Substitutions in a minibinder against a HicB family antitoxin

The surface covered by this binder had two neighbouring parts: the exposed edge of a beta sheet, and the face of a helix where hydrophobic side chains lay among acidic ones, with loops at the margins. It belonged to a type II toxin-antitoxin system HicB family antitoxin from Lamprocystis purpurea.

The target sequence was: MDTRLSSSSRPKVGRCCARKAALTPEPDGGFVVQFLDFGEAFTEGKTLEEALFNAAEVLTLTLDGRMDEGQPIPAPS

The starting binder, 69 residues long, was: PPSRRLTPETFDRVLRFIREMFADAPPGGDRVVVEVDPDNPNEVTFTRDQLIRLVRAIFEQDQRAIELA

Predicted structure:
Amino acid sequence: MDTRLSSSSRPKVGRCCARKAALTPEPDGGFVVQFLDFGEAFTEGKTLEEALFNAAEVLTLTLDGRMDEGQPIPAPS
Amino acid sequence: PPSRRLTPETFDRVLRFIREMFADAPPGGDRVVVEVDPDNPNEVTFTRDQLIRLVRAIFEQDQRAIELA
Repeated sequence: MDTRLSSSSRPKVGRCCARKAALTPEPDGGFVVQFLDFGEAFTEGKTLEEALFNAAEVLTLTLDGRMDEGQPIPAPS
Repeated sequence: PPSRRLTPETFDRVLRFIREMFADAPPGGDRVVVEVDPDNPNEVTFTRDQLIRLVRAIFEQDQRAIELA
């Protein structure tokens, strides 16, 4: 991974631009994804790509549901 | 159809929120693909642009599944 994060600018914080999730490998070779800021936002997939795709889906539903109920949505970490 | 909540209105509302939630974040640059850091294999991060790409892909897949049903 060769990214040029320091392209002559010095941003104060880079982590505020991302939503974090725990990634837990399963014995079968799949993965469980649990968003750190949303207890109800978890999913699994048979491959890493599938798990990440499903994770984005569950996050979408979680955000929509919290917005419907006026619940707080934590800022990205 | 896999999703019950991915209407065009839900999709649009969530995408708008993602853009606002990261409104003062720097552009993603070369980080448009979600990757697992080998030094932190138990954690993954989703940037604004990655989330937008994934959410759009989910909606497109959901619309295609509806058309096939």

All structures and binding outcomes here were computed, and none was checked by experiment. In the starting model, a binder strand paired with the target's sheet edge, while two binder helices lay against the helical face. A script chose the substitutions, and each candidate was built on, and compared with, the baseline, meaning the best design up to that point.

The first candidate, Arg5Lys + Arg13Glu, was set against the baseline, and its predicted binding was inferior. Arg13, in the binder's first helix, had formed salt bridges with the target's Asp64 and Asp68, hydrogen bonded to the Asp64 backbone and rested against Met67. Glutamate gave these up and put a negative charge near Asp64. In the opening loop, Lys5 lost the arginine's contact with target Leu61, which binder Arg4 took over. Charge reversal seemed the likelier cause, though the two changes were not separated.

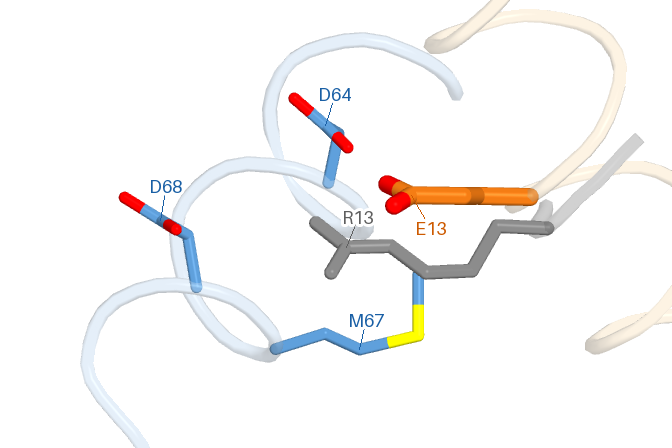
Arg13Glu beside target Asp64, Met67 and Asp68, with the old side chain in gray, the new one in orange and target residues in blue. Each close-up shows one of several predicted models, with close polar atoms joined by dashes; the text counts only contacts that most of the models share.

For Thr10Ile, the computed effect on binding was neutral. Both threonine and isoleucine lay against target Asp64 from the first helix. The two branch at the same carbon, and the extra hydrophobic bulk found no new partner, so the baseline stayed.

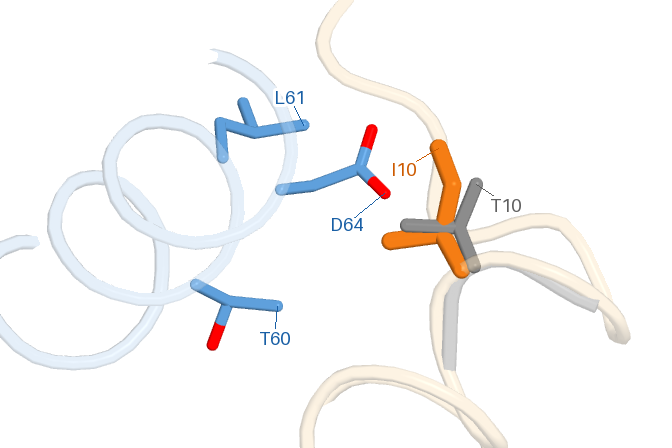
Thr10Ile with target Thr60, Leu61 and Asp64.

In this binder, Arg13Glu + Phe22Leu was predicted to hinder binding. Glu13 again lacked the salt bridges and only grazed target Met67. Phe22, also in the first helix, had spanned the target's loop residues Cys17, Ala18 and Pro76, whereas the smaller leucine reached only Cys17. The binder's Leu6 and Val36 also lost contact with Thr60 and Leu48, respectively. Either substitution could have been costly.

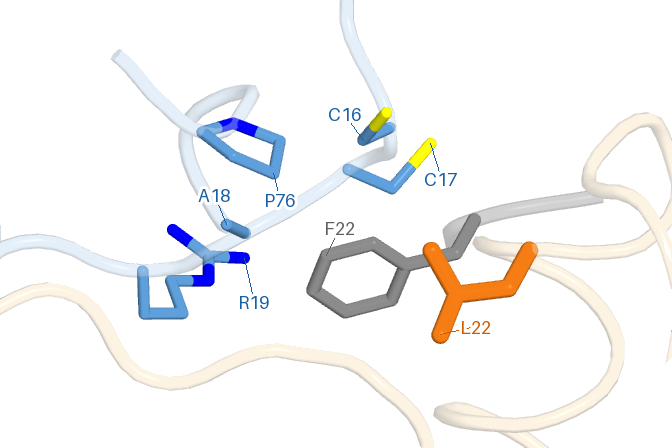
Phe22Leu with target Cys16, Cys17, Ala18, Arg19 and Pro76.

Glu43Asp + Ala57His left a far weaker binder in the prediction. Glu43, on the binder's strand, had leaned on target Lys20, and Ala57, in the second helix, had just brushed Phe53. The candidate could not be placed on the target with confidence, so there were no new contacts to interpret. A bulky histidine might have crowded Phe53, but that remained a guess.

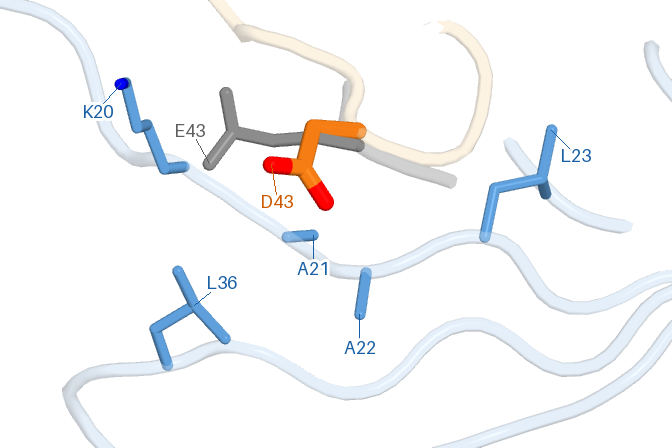
Glu43Asp with target Lys20, Ala21, Ala22, Leu23 and Leu36.

The calculation placed Phe22Trp + Pro26Trp below the baseline. Trp22 kept the contacts with target Cys17, Ala18 and Pro76, added Arg19, and hydrogen bonded to the Cys17 backbone. Binder Phe46 also gained Ala55. In the following loop, Trp26 found no lasting partner where proline had skimmed Cys17. These mostly richer contacts did not explain the result, although losing proline's rigidity might have mattered.

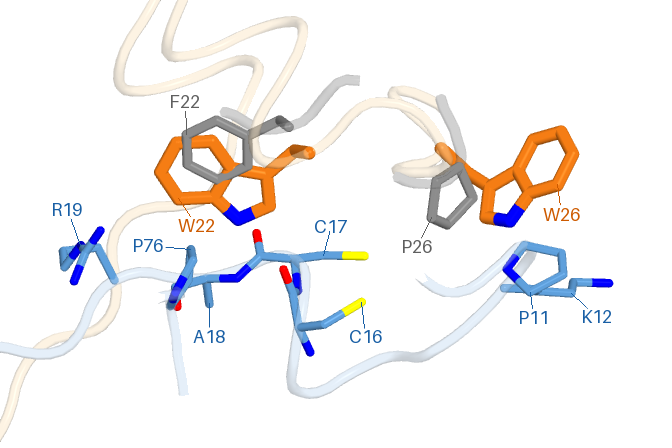
Phe22Trp + Pro26Trp with target Pro11, Lys12, Cys16, Cys17, Ala18, Arg19 and Pro76.

Under Gly28Asp + Gln61Arg, the predicted affinity moved upward. Gln61, in the second helix, had rested against target Phe53. Arginine kept that contact and added a salt bridge to Glu57, as suits a long side chain with a positive tip. Binder Asn42 also gained a further hydrogen bond to the Leu23 backbone. Loop position 28 had no stable target contact before or after, making Arg61 the more plausible contributor, though it was never tested alone. Both substitutions were carried into the new baseline.

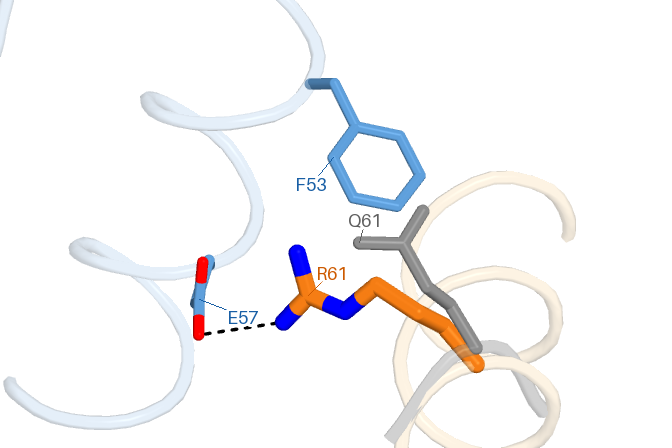
Gln61Arg with target Phe53 and Glu57.

When Glu43Arg + Thr45Ser was compared with that baseline, the modelled binding was about the same. On the strand, Glu43 now made only glancing contacts with target Lys20, Ala21, Leu23 and Leu36, and arginine settled against Lys20. Meanwhile, shortening Thr45 to serine loosened its own hold on Lys20, and Asn42 lost its extra hydrogen bond. Gains and losses may have cancelled, and neither substitution was kept.

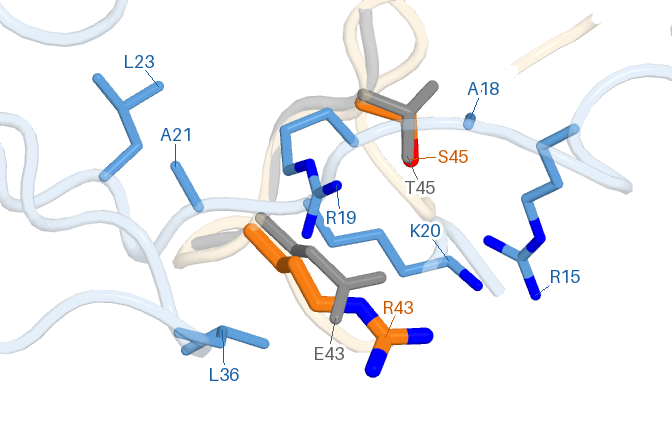
Glu43Arg + Thr45Ser with target Arg15, Ala18, Arg19, Lys20, Ala21, Leu23 and Leu36.

The effect of Phe17Leu on predicted binding was favorable. In the baseline model, this first-helix phenylalanine touched target Met67 and Ile73. Leucine kept both and also reached Leu63, as did binder Met21 a turn away. A smaller, more flexible side chain apparently fitted this hydrophobic patch better than a flat ring. Leu17 joined the baseline.

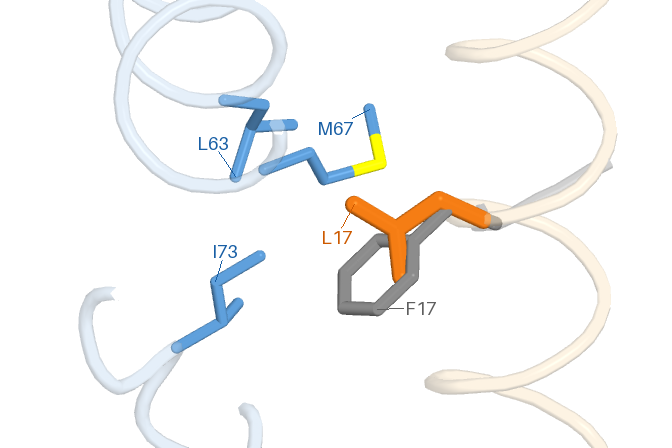
Phe17Leu with target Leu63, Met67 and Ile73.

Val34Pro + Ile58Thr was expected to hinder binding severely. Pro34, in a loop, still met target Leu52, and Thr58, in the second helix, still met Phe53, Ala56 and Glu57. The losses lay elsewhere: binder Val36 left Leu23 and Leu48, and Met21 left Leu63, although Ala57 moved closer to Phe53. Proline may have reshaped the loop carrying Val36, while threonine offered Phe53 a less hydrophobic surface.

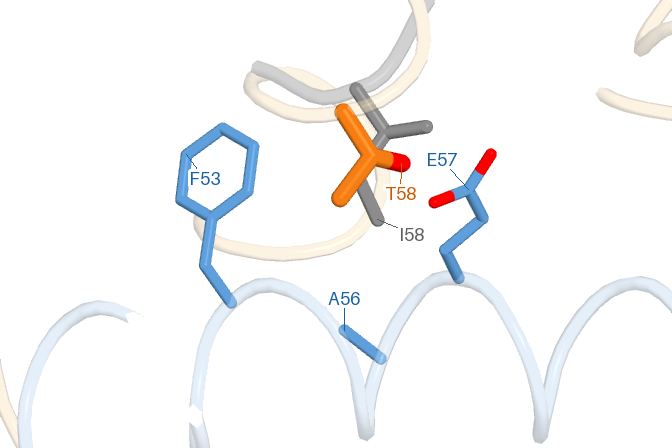
Ile58Thr with target Phe53, Ala56 and Glu57.

Glu43Val made the design a weaker predicted binder. Valine sat against target Lys20, firmer than the glutamate's light contacts, but Asn42 lost its extra bond to Leu23 and Met21 lost Leu63. The earlier arginine candidate had also shed that bond and given up the negative charge without falling behind, so neither was a sufficient explanation. Perhaps this position suited a long, polar side chain.

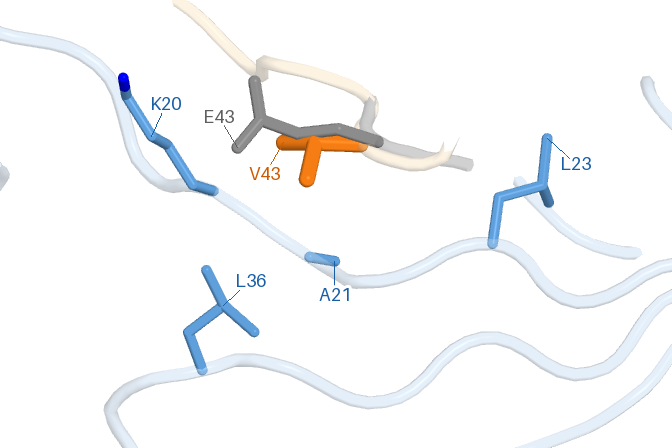
Glu43Val with target Lys20, Ala21, Leu23 and Leu36.

Leu6Ile + Asp62His came out below the baseline in computed binding. Leu6, in the opening loop, had covered target Thr60 and Leu61, and isoleucine kept only Leu61. In the second helix, His62 replaced an awkward pairing of negative charges with a hydrogen bond to target Glu57. That looked helpful locally, but Met21 lost Leu63 and Val36 lost Leu23 and Leu48. The lost hydrophobic contacts may have outweighed it.

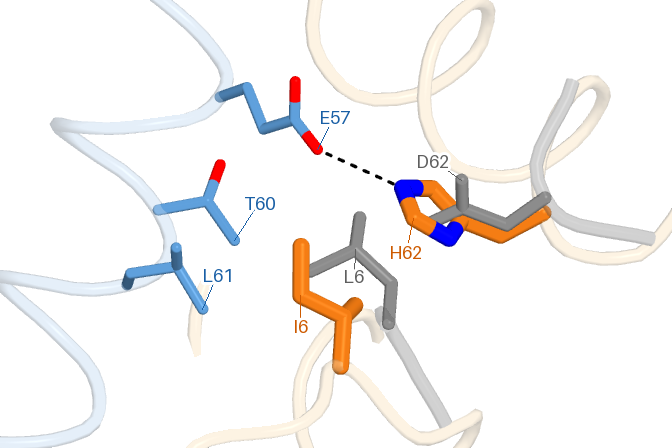
Leu6Ile + Asp62His with target Glu57, Thr60 and Leu61.

With Met21Glu + Ile58Thr, the modelled affinity dropped sharply. Met21 had linked target Leu63 and Pro76, and glutamate held neither, while Thr58 retained the isoleucine's partners. Contacts shifted around the first helix: binder Phe11 and Ile18 gained Thr60 and Leu63, Leu6 traded Thr60 for Glu57, Thr10 lost a hydrogen bond it had been making to Asp64, and Phe22 lost Cys17. A charge facing a hydrophobic patch was a plausible source of the disturbance.

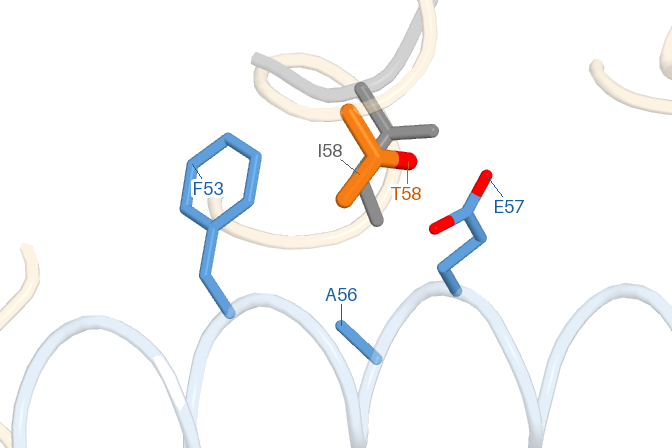
Ile58Thr with target Phe53, Ala56 and Glu57.

Next to the baseline, Leu6Ile + Ile58Thr showed inferior predicted binding. This time Ile6 kept target Thr60 and lost Leu61, so in neither model did it span both as leucine had. Thr58 kept Phe53 and Glu57 but lost Ala56, and Met21 again lost Leu63, and Val36 both its leucines. The pairing left each substitution's share unresolved.

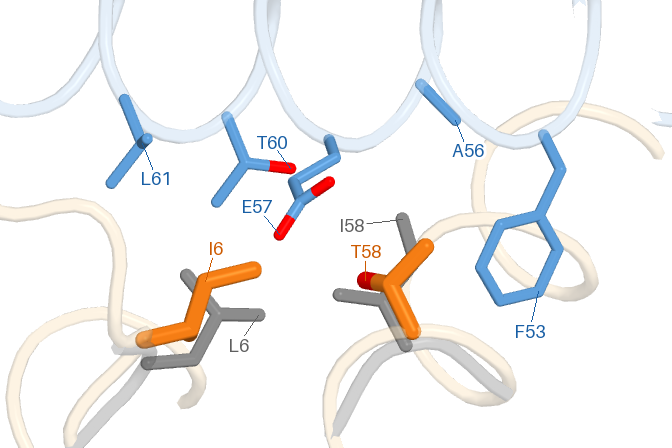
Leu6Ile + Ile58Thr with target Phe53, Ala56, Glu57, Thr60 and Leu61.

Met21Glu alone had a strongly unfavorable effect on computed binding. Glutamate again engaged neither target Leu63 nor Pro76. The neighbouring Phe22 lost Ala18 and Pro76, and Val36 lost Leu23. New contacts from binder Ile18 to Leu63 and from Glu43 to Lys20 did not compensate. This substitution was thus enough for a large loss, probably because a carboxylate is costly to remove from water and finds no partner among nonpolar side chains.

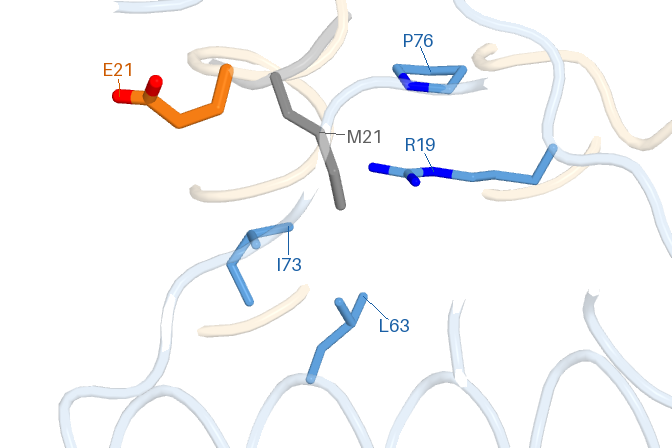
Met21Glu with target Arg19, Leu63, Ile73 and Pro76.

Val14Ala + Met21Leu hindered predicted binding by a wide margin. Val14, in the first helix, had touched target Thr60, Leu63 and Asp64, and alanine kept only Thr60. Leu21 met Ile73 instead of Leu63 and Pro76, while Leu17 lost Ile73. Thr10's hydrogen bond and Val36's contact with Leu23 also went, despite gains at binder Glu43, Phe46 and Leu51. Both new residues were hydrophobic, which suggested that size and shape mattered too, though the blame could not be divided.

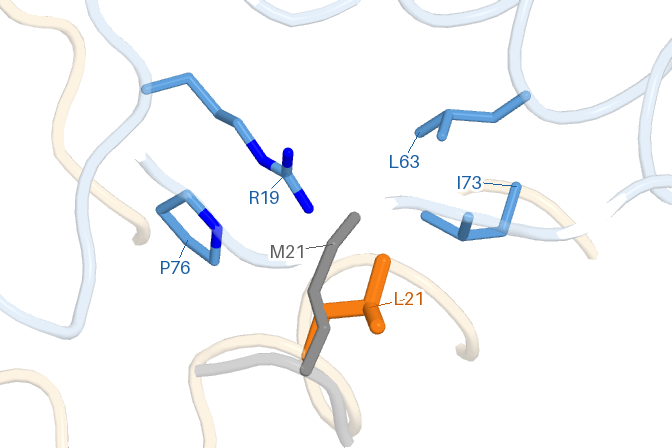
Met21Leu with target Arg19, Leu63, Ile73 and Pro76.

Ile58Thr by itself left the design a weaker binder in the model. Threonine stayed against target Phe53 and Glu57 but lost Ala56. Binder Ala57 gained Phe53, and Arg13 lost its bond to the Asp64 backbone. Since Thr58 had kept Ala56 in some earlier candidates, reduced hydrophobic bulk was the more consistent explanation. The loss was milder than with Val34Pro alongside, implying that the proline had added a cost.

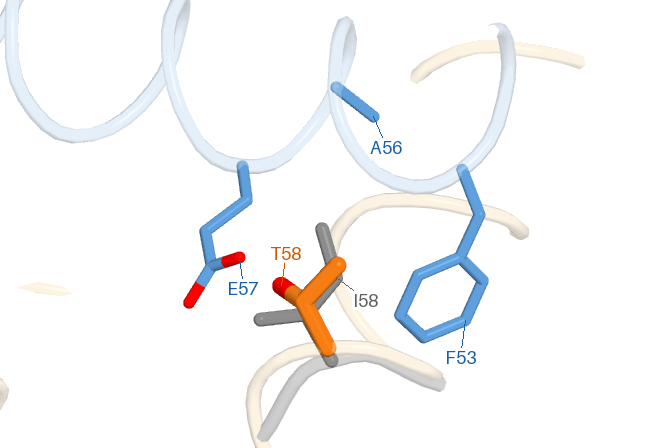
Ile58Thr with target Phe53, Ala56 and Glu57.

The prediction put Thr10Asn + Asp24Glu beneath the baseline. Asn10 still touched target Asp64 but lacked the threonine's hydrogen bond, and position 24, in a loop, stayed clear of the target. Met21 lost Leu63, although Leu6 gained Asp64, Phe11 gained Thr60, and Asp62 was no longer close to Glu57. Isoleucine had been tolerated at position 10 in the starting design, so branched shape may have mattered more than the hydroxyl, but Glu24 could not be ruled out.

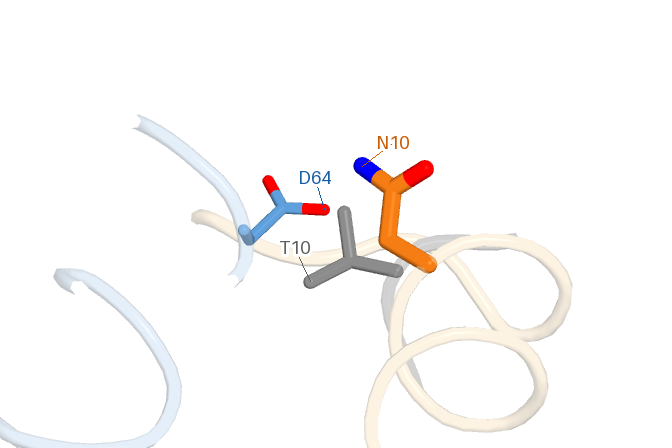
Thr10Asn with target Asp64.

Under Val36Ala + Pro41Thr, the expected affinity fell steeply. Val36 had reached from its loop to target Leu23 and Leu48, whereas alanine merely grazed Leu23. Loop position 41 touched Leu23 only lightly with either side chain. Asn42 lost its extra hydrogen bond and Met21 lost Leu63. Removing hydrophobic bulk was the most visible cause, though a looser loop without proline may have contributed.

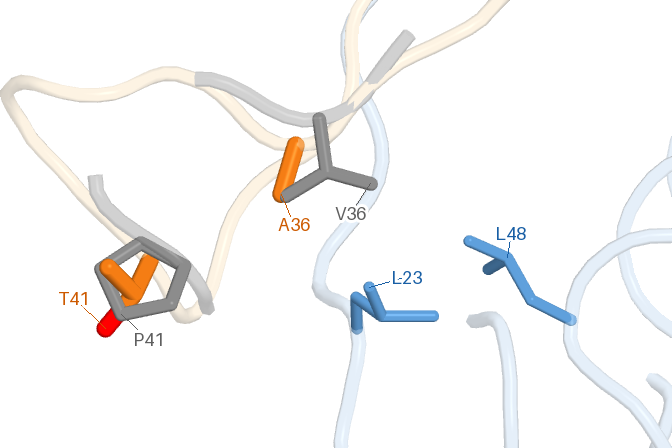
Val36Ala + Pro41Thr with target Leu23 and Leu48.

The best design overall therefore carried Phe17Leu + Gly28Asp + Gln61Arg. Its predicted binding was far better than that of the start, and its interface was modelled with confidence.

Its sequence was: PPSRRLTPETFDRVLRLIREMFADAPPDGDRVVVEVDPDNPNEVTFTRDQLIRLVRAIFERDQRAIELA

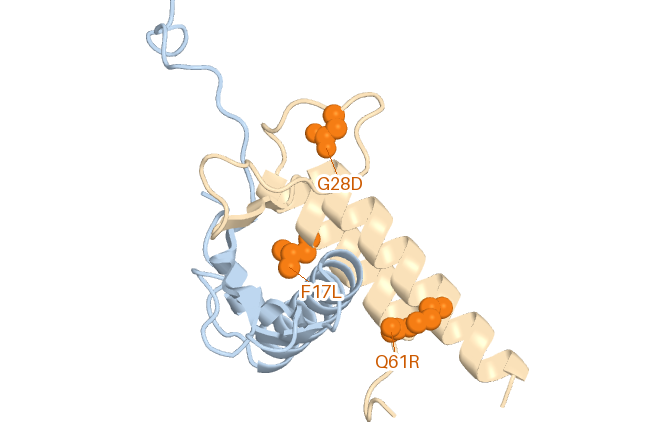
The whole final complex, with the target in pale blue, the binder in pale orange and the side chains that differ from the start as orange spheres.

Taken together, the predictions favored a close hydrophobic fit from the binder's first helix: Val14 against target Thr60 and Leu63, leucine in preference to phenylalanine at 17, Met21 between Leu63 and Pro76, and Phe22 by Cys17 and Ala18. Elsewhere they favored Leu6 over Thr60 and Leu61, Val34 and Val36 against the target's leucines, and Ile58 against Phe53. The evidence was most direct at 17, 21 and 58, where substitutions were tested alone. The backbone pairing of binder Asn42, Val44 and Phe46 with target Leu23, Ala21 and Arg19 remained in the final model, as did Leu51 and Leu54 against the target's helix.

Around these contacts, the predictions favored positive side chains facing the target's acids: Arg13 at Asp64 and Asp68, and Arg61 at Glu57, joined in the final model by Arg4 at Asp64. They disfavored glutamate at 21, threonine at 58 and valine at 43. Less certainly, because these came in pairs, they argued against a negative charge at 13, proline at 34, and shrinking the valines at 14 and 36 to alanine.